Substitutions in a minibinder against a Bifidobacterium cytoplasmic protein

The target is a cytoplasmic protein from Bifidobacterium.

Target sequence: MPSYESGTELIDAIIRQGNKFISEFGDIPDQYWDTLQPDVDDRTPRQMLAYQLGWMNLLLEWEHAEEQGHVAAMPAEGYAWNRLGELYEHFYTTWQDVAPQQMIDTFHEQVNHICWMVTSFSQQELFEAGQRQWASSTQSSWPVWKWIHINTVAPFTTFRTKIRHWKRAMEQWDDLM

Starting binder sequence: MDKKMLIFALKEVDRSYRDFVRYYKRVKRLKKNGKLTKIDVEDLYSMADNLEYDLVELGEVLK

Folding the sequences together gives this model.
Amino acid sequence: MPSYESGTELIDAIIRQGNKFISEFGDIPDQYWDTLQPDVDDRTPRQMLAYQLGWMNLLLEWEHAEEQGHVAAMPAEGYAWNRLGELYEHFYTTWQDVAPQQMIDTFHEQVNHICWMVTSFSQQELFEAGQRQWASSTQSSWPVWKWIHINTVAPFTTFRTKIRHWKRAMEQWDDLM
Amino acid sequence: MDKKMLIFALKEVDRSYRDFVRYYKRVKRLKKNGKLTKIDVEDLYSMADNLEYDLVELGEVLK
């Protein structure tokens, strides 16, 4: 597990891995964003990005609600931690008709918002457990930095690998067609 | 317990577990051959993080 000593280190990791991840989408022709390569993953490129946008949006909404003195509906209004498949389908549906370039632009905006949110936390708020109600909503009770990390840096890294494998599979598929 | 949600959660764990095992074996091989890089280790950590996330979500289904 990567260890961060500060919010600045977390921000640097988010930006570095986020840029690496999103840059892999720039050379995917729009017509293939919904093409499945099942030997790589059961999600399309659009769905992988929609998943990231969904979780980053929820992180921002959770903190905003709690800053306003409200209890956020966890994981989201109308959804439950024990039924995440329904939440993921909601993410996919939300983005299914959005132009690829708009999704890329939104990703950059959301990364900027997440990084700004990280700057607003004290060291204690980021690294000690029990600092936010939304961060204690599952049995794990992770500190805030871990919730941010596991919904940004970690999936940015693994989905970058899957997009690269998807692109290799597309090259072979296209050669055979 | 909702069987459909349990099947979904187990499928997610299976996928992240297989990804983790693949990268763990890769890291061991690269270390033995003297070719392990920091990026290879970071990738393994990311696979471990994804597995941890899926196991926590499985725990929510089983609760």

All structures here are predicted, and every binding outcome is computed from them rather than measured.

1. What happens when Arg15, in the binder's first helix, changes to Gln? Predicted binding is unchanged from the parent sequence, meaning the best design so far, here the starting one. Arginine forms salt bridges with the target's Asp41 and Asp42 but sits near its positive Arg43, while glutamine only grazes target Lys162. Binder Glu12 now pairs with Arg43, which may offset the loss.

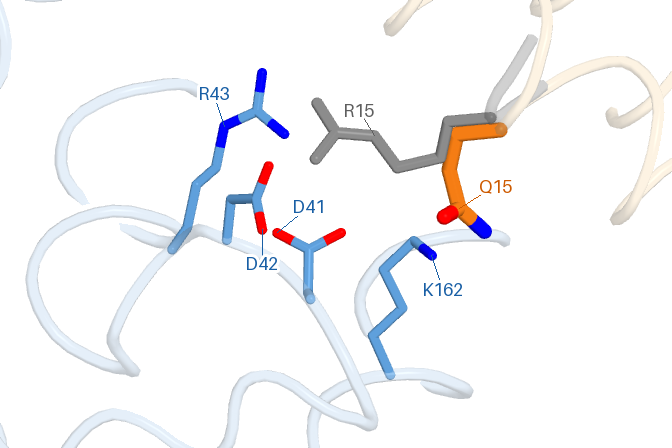
Arg15 to Gln, with the old side chain in gray, the new one in orange, and target Asp41, Asp42, Arg43 and Lys162 in blue. Only one of the repeated predictions is pictured each time, with dashes for its possible hydrogen bonds; some don't hold up in repeat predictions, and the text doesn't count them.

2. How does a smaller replacement, Arg15 to Ser, compare? It too comes out level, so the parent sequence stays. Serine trades the salt bridges for a hydrogen bond to target Lys162, and binder Glu12 again pairs with target Arg43. This patch of mixed charges seems to accept several polar arrangements.

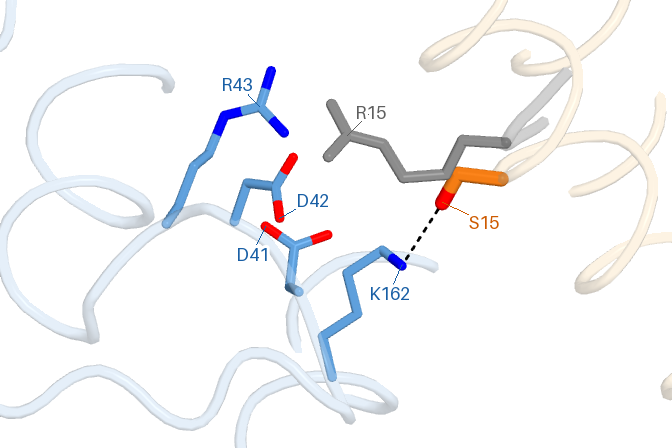
Arg15 to Ser, with target Asp41, Asp42, Arg43 and Lys162.

3. Does Lys63 to Thr, at the binder's C-terminus, make a difference? Computed binding holds steady, and lysine is retained. The long lysine rests against target Gln139, which threonine hardly reaches, so this terminal contact probably contributes little.

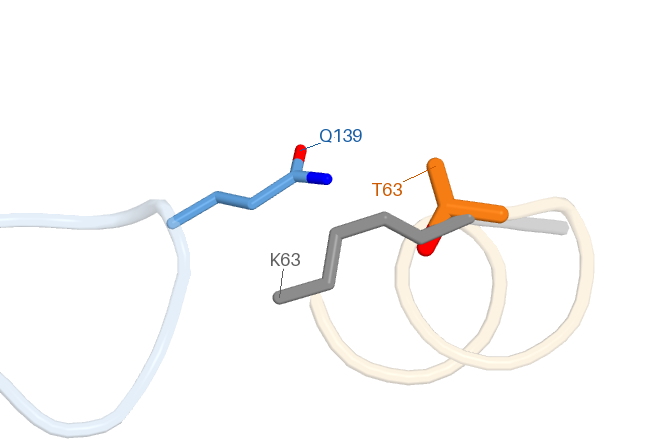
Lys63 to Thr, beside target Gln139.

4. What follows from Tyr53 to Phe, in the binder's second helix? Predicted affinity increases, and this variant becomes the parent sequence. Both rings lie against the target's Trp55, Trp142 and Ile150, and phenylalanine also meets its Leu84. Burying a hydroxyl is costly without a good partner, so this largely nonpolar pocket plausibly prefers the bare ring. Elsewhere, binder Glu42 gains a salt bridge with target Arg16.

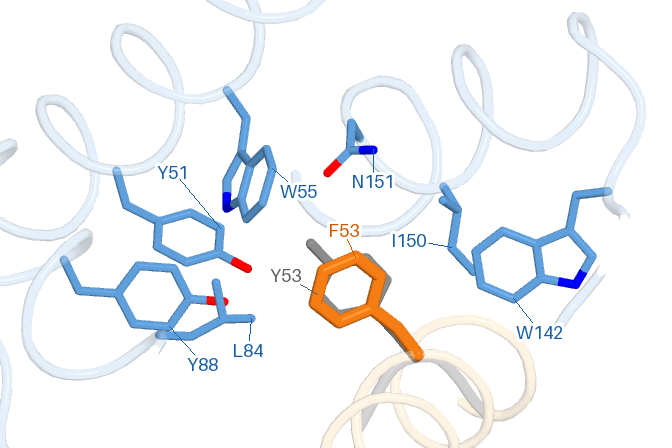
Tyr53 to Phe, among target residues including Trp55, Leu84, Trp142 and Ile150.

5. What does a bulkier side chain do in Ile39 to Trp, early in the binder's second helix? It leaves predicted binding unchanged and is not kept. Isoleucine has no consistent partner, whereas tryptophan leans on target Arg16. An added contact need not make a better design.

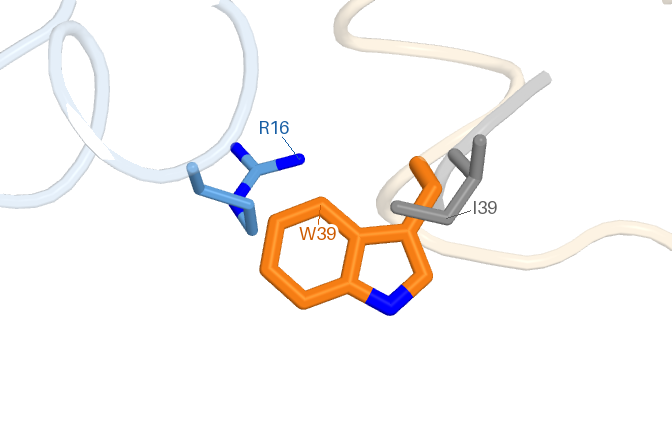
Ile39 to Trp, beside target Arg16.

6. How does the binder fare with Glu12 to Asp in its first helix, plus Glu42 to Lys and Ser46 to Thr in its second? The variant comes out behind in the prediction. Position 12 still skims target Tyr88, and position 46 still sits against target Ala154. Lys42, however, gives up the salt bridge to target Arg16, and binder Arg15 loses its pairing with target Asp41. The charge reversal is a reasonable suspect, though this variant cannot isolate it.

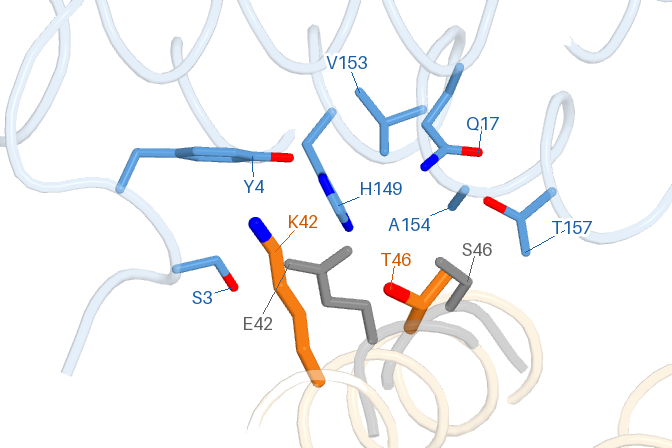
Ser46 to Thr and Glu42 to Lys, with target residues including Ser3, Gln17, Ala154 and Thr157.

7. What about combining Tyr23 to Met, in the binder's first helix, with Ile39 to Glu and Ser46 to Asp? Computed binding goes down sharply. Methionine cannot keep the hydrogen bond that tyrosine makes to target Thr161, Glu39 only brushes target Lys20, and position 46 moves from target Ala154 to Thr157. The whole binder shifts, losing some contacts with the target's Ile150 and Trp142. No single substitution can be blamed.

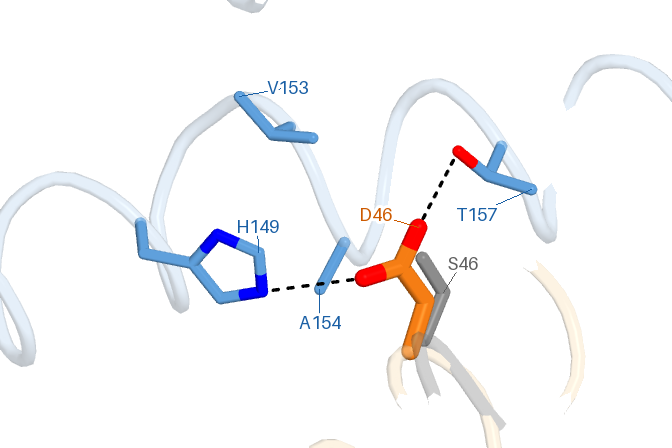
Ser46 to Asp, with target His149, Val153, Ala154 and Thr157.

8. What is the effect of Glu42 to Arg alone? Predicted binding is greatly reduced. The binder's glutamate pairs with target Arg16, whereas the new arginine scarcely meets target Gln17, and the binder slips from its earlier placement. Swapping an attractive charge for one that Arg16 would repel is a likely cause.

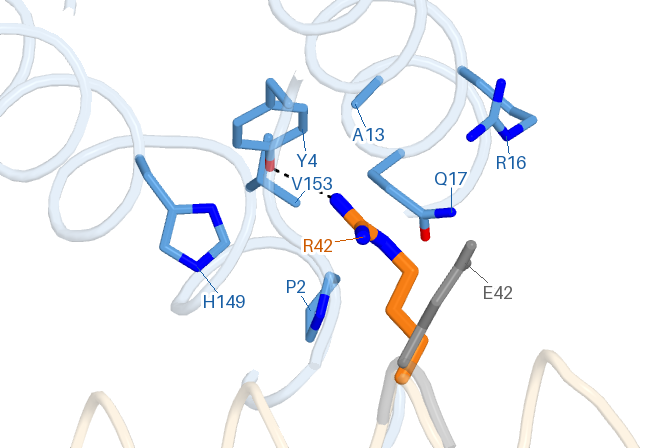
Glu42 to Arg, with target residues including Ala13, Arg16 and Gln17.

9. Does removing a hydroxyl matter in Tyr45 to Phe, on the binder's second helix? The variant ties with the parent sequence in the prediction and is set aside. Tyrosine lies against the target's Met1 and Pro2, while phenylalanine holds no lasting contact. Touching the target's N-terminal tip appears dispensable.

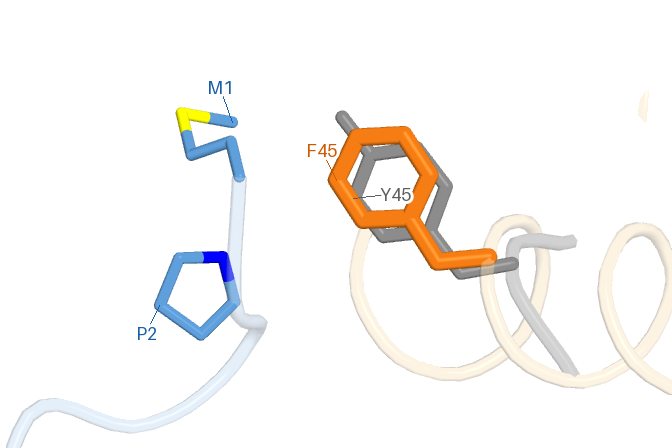
Tyr45 to Phe, with target Met1 and Pro2.

10. How does Lys11 to Arg, which keeps the charge in the binder's first helix, turn out? Predicted affinity stays about the same, and lysine remains. Its salt bridge with target Asp42 disappears in the variant, where arginine finds no stable partner. The bridge may be worth little, as is common when water competes for the charges.

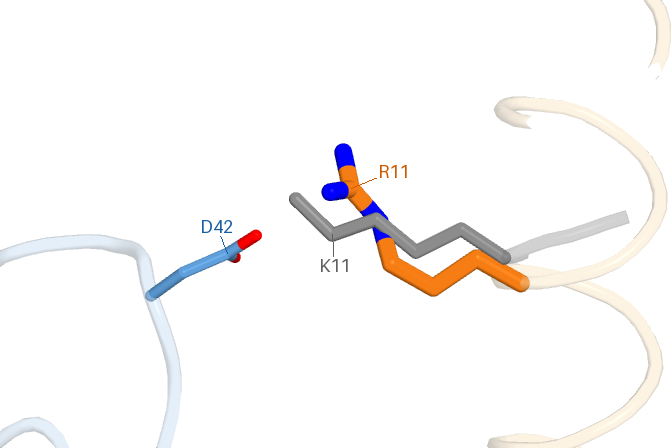
Lys11 to Arg, with target Asp42.

11. What comes of Asp43 to Ser in the binder's second helix? Computed binding is unchanged, as is the parent sequence. Aspartate rests on target Thr157, which the shorter serine only just reaches. Other changes may balance out: binder Ser46 gains a hydrogen bond to target Thr158, for example, while binder Asp2 loses its salt bridge with target Arg83.

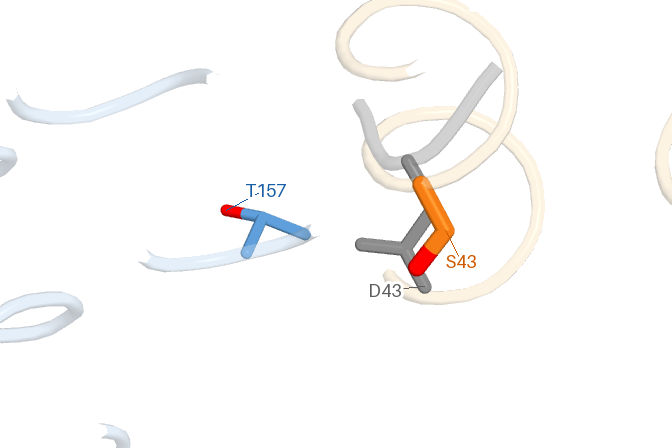
Asp43 to Ser, beside target Thr157.

12. How does Arg15 to Gln behave now that the binder carries Phe53? Again the prediction is level, and the substitution is not adopted. Glutamine makes only glancing contact with the target's Asp41, Asp42 and Arg43. As before, binder Glu12 pairs with Arg43, possibly making up for the lost salt bridges.

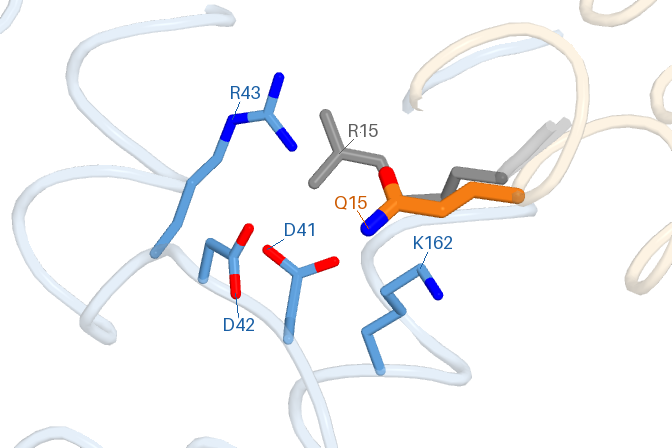
Arg15 to Gln, near target Asp41, Asp42, Arg43 and Lys162.

13. What if the binder takes Asp2 to Gly near its N-terminus, Arg15 to Glu, and Glu52 to Tyr in its second helix? Predicted affinity decreases steeply. Glu15 forms a salt bridge with target Arg43, but glycine forfeits the one to target Arg83. Tyr52 loses both the salt bridge to target Lys146 and the hydrogen bond and packing with target Trp142. The binder docks in a different way, and the effects of the substitutions cannot be separated.

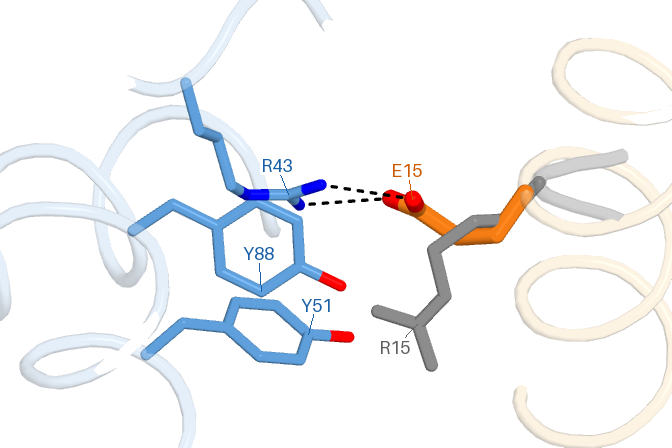
Arg15 to Glu, with the old binder laid onto the new pose, near target Arg43, Tyr51 and Tyr88.

14. Where does Glu42 to Pro leave the binder? It falls behind the parent sequence in the prediction. Proline drops the salt bridge to target Arg16 and offers no steady contact in return. It may also strain the helix, but losing that bridge is common to the lysine, arginine and proline variants, which suggests the acid itself matters.

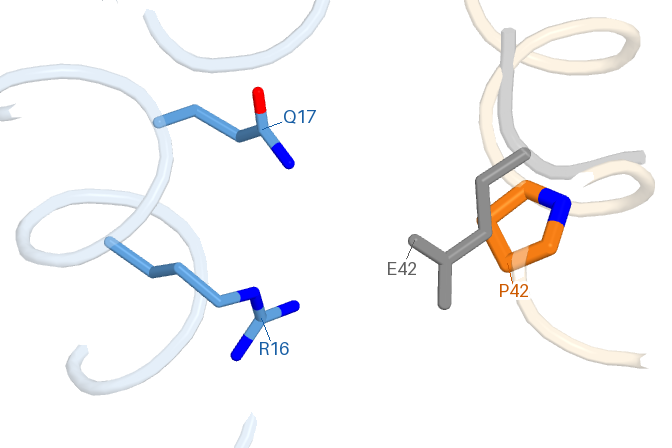
Glu42 to Pro, with target Arg16 and Gln17.

15. What results from Arg15 to Ser and Ser46 to Asn together with Val61 to Tyr, near the end of the binder's second helix? Predicted binding is improved, and all three enter the parent sequence. Ser15 replaces arginine's salt bridges with hydrogen bonds to target Asp41 and Lys162, while binder Glu12 pairs with target Arg43. Where Ser46 touches target Ala154, Asn46 lies against target Thr157 and hydrogen bonds to it. Tyr61 keeps valine's contact with target Asn82 and adds hydrogen bonds to the target backbone at Asn82 and Leu84. Ser15 alone is neutral in the starting design, hinting that the others contribute, but the gain belongs to the set.

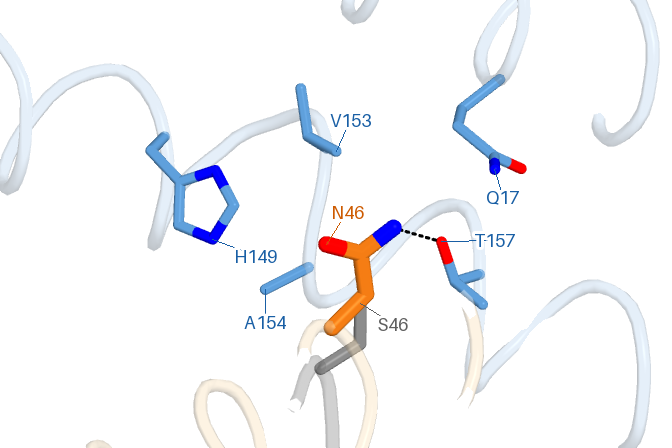
Ser46 to Asn, with target Gln17, His149, Val153, Ala154 and Thr157.

16. How does the new parent sequence respond to Glu52 to His? Computed binding goes down by a wide margin. The binder's glutamate lies against target Trp142 and pairs with target Lys146, a salt bridge that histidine cannot supply. That loss may be responsible, but the variant cannot be placed reliably on the target, so its contacts are unknown.

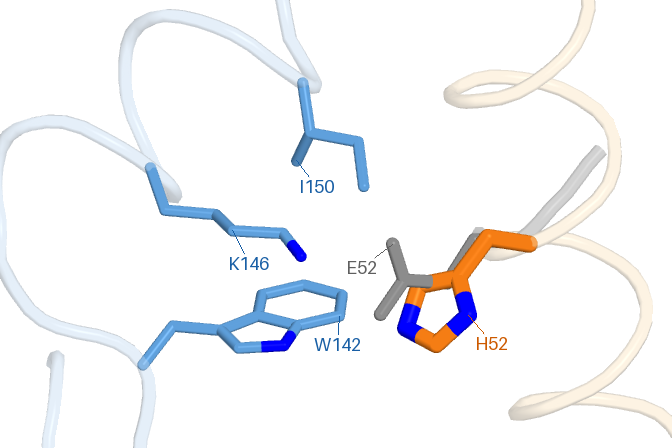
Glu52 to His, with the variant laid onto the earlier design's pose, beside target Trp142, Lys146 and Ile150.

17. What does Ile39 to Glu do by itself? This variant comes out ahead in the prediction and is carried forward. Isoleucine merely grazes target Lys20, whereas glutamate forms a salt bridge with it, and binder Asp43 joins in. Since tryptophan here makes no difference in an earlier parent sequence, complementary charge seems more useful than bulk. The same substitution is part of variant 7, showing that a poor combination can contain a useful member.

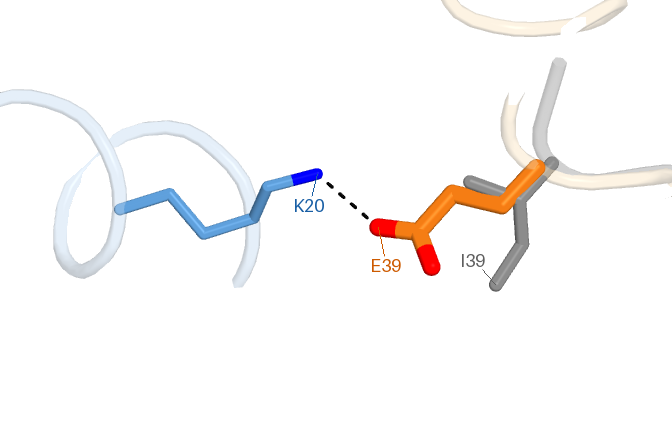
Ile39 to Glu, beside target Lys20.

18. What happens with a charge reversal in the binder, Glu52 to Arg? Predicted affinity decreases. The position loses its packing against target Trp142, and a positive charge now sits near target Lys146 in place of a salt bridge. Every replacement tried here removes the acid and fares worse, consistent with a need for negative charge, although the contacts do not explain why histidine costs more than arginine.

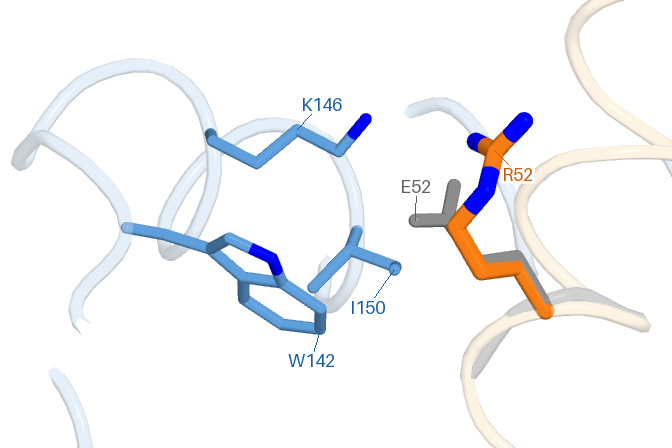
Glu52 to Arg, with target Trp142, Lys146 and Ile150.

19. Does Met5 to Glu, early in the binder's first helix, alter the outcome? Predicted binding is unchanged, so methionine stays. Either side chain lies along target Arg83, but glutamate also approaches the target's negative Glu86. Attraction and repulsion may roughly cancel.

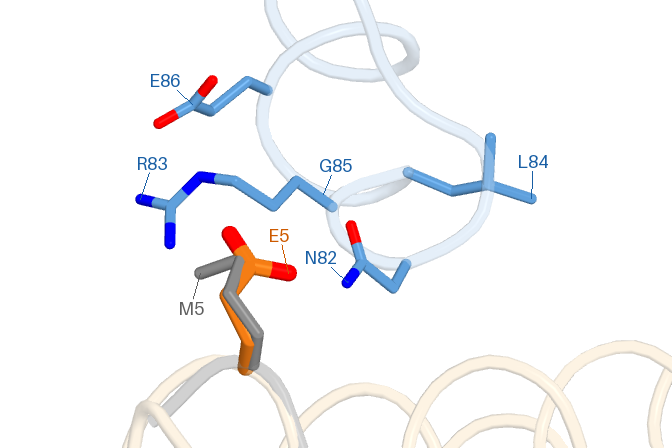
Met5 to Glu, with the target stretch from Asn82 to Glu86.

The best design overall is variant 17, whose predicted binding is far better than that of the start. It carries Arg15 to Ser, Ile39 to Glu, Ser46 to Asn, Tyr53 to Phe and Val61 to Tyr.

Final binder sequence: MDKKMLIFALKEVDSSYRDFVRYYKRVKRLKKNGKLTKEDVEDLYNMADNLEFDLVELGEYLK

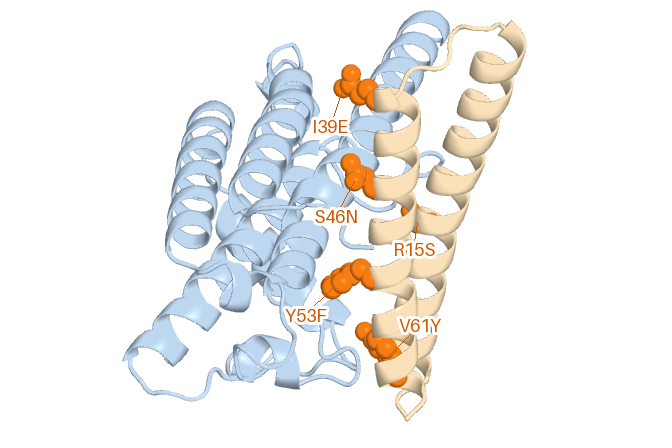
The whole final complex, with the target in pale blue, the binder in pale orange, and side chains that differ from the start as orange spheres.

Against this target, the predictions favor a second helix that combines a nonpolar anchor with well-placed acids. Binder position 53 does better with phenylalanine than tyrosine against the target's Trp55, Trp142 and Ile150. Glutamate is favored at binder position 52, facing target Lys146 and Trp142, and at 39, facing target Lys20. It is also preferred at 42, although its bridge to target Arg16 is not among the final design's steady contacts.

As a group, the predictions also favor hydrogen bonding side chains on the binder: Ser15 toward target Asp41 and Lys162, Asn46 toward target Thr157, and Tyr61 toward the target backbone at Leu84. Binder Phe8, Asp19 and Asn50 meet target Tyr88, Lys162 and Thr158 respectively, but no variant tests them. Binder positions 5, 11, 43, 45 and 63 tolerate the substitutions tried, without benefit. What the predictions disfavor most clearly is giving up the binder's acids at 42 and 52, whether for a positive charge at either, proline at 42 or histidine at 52.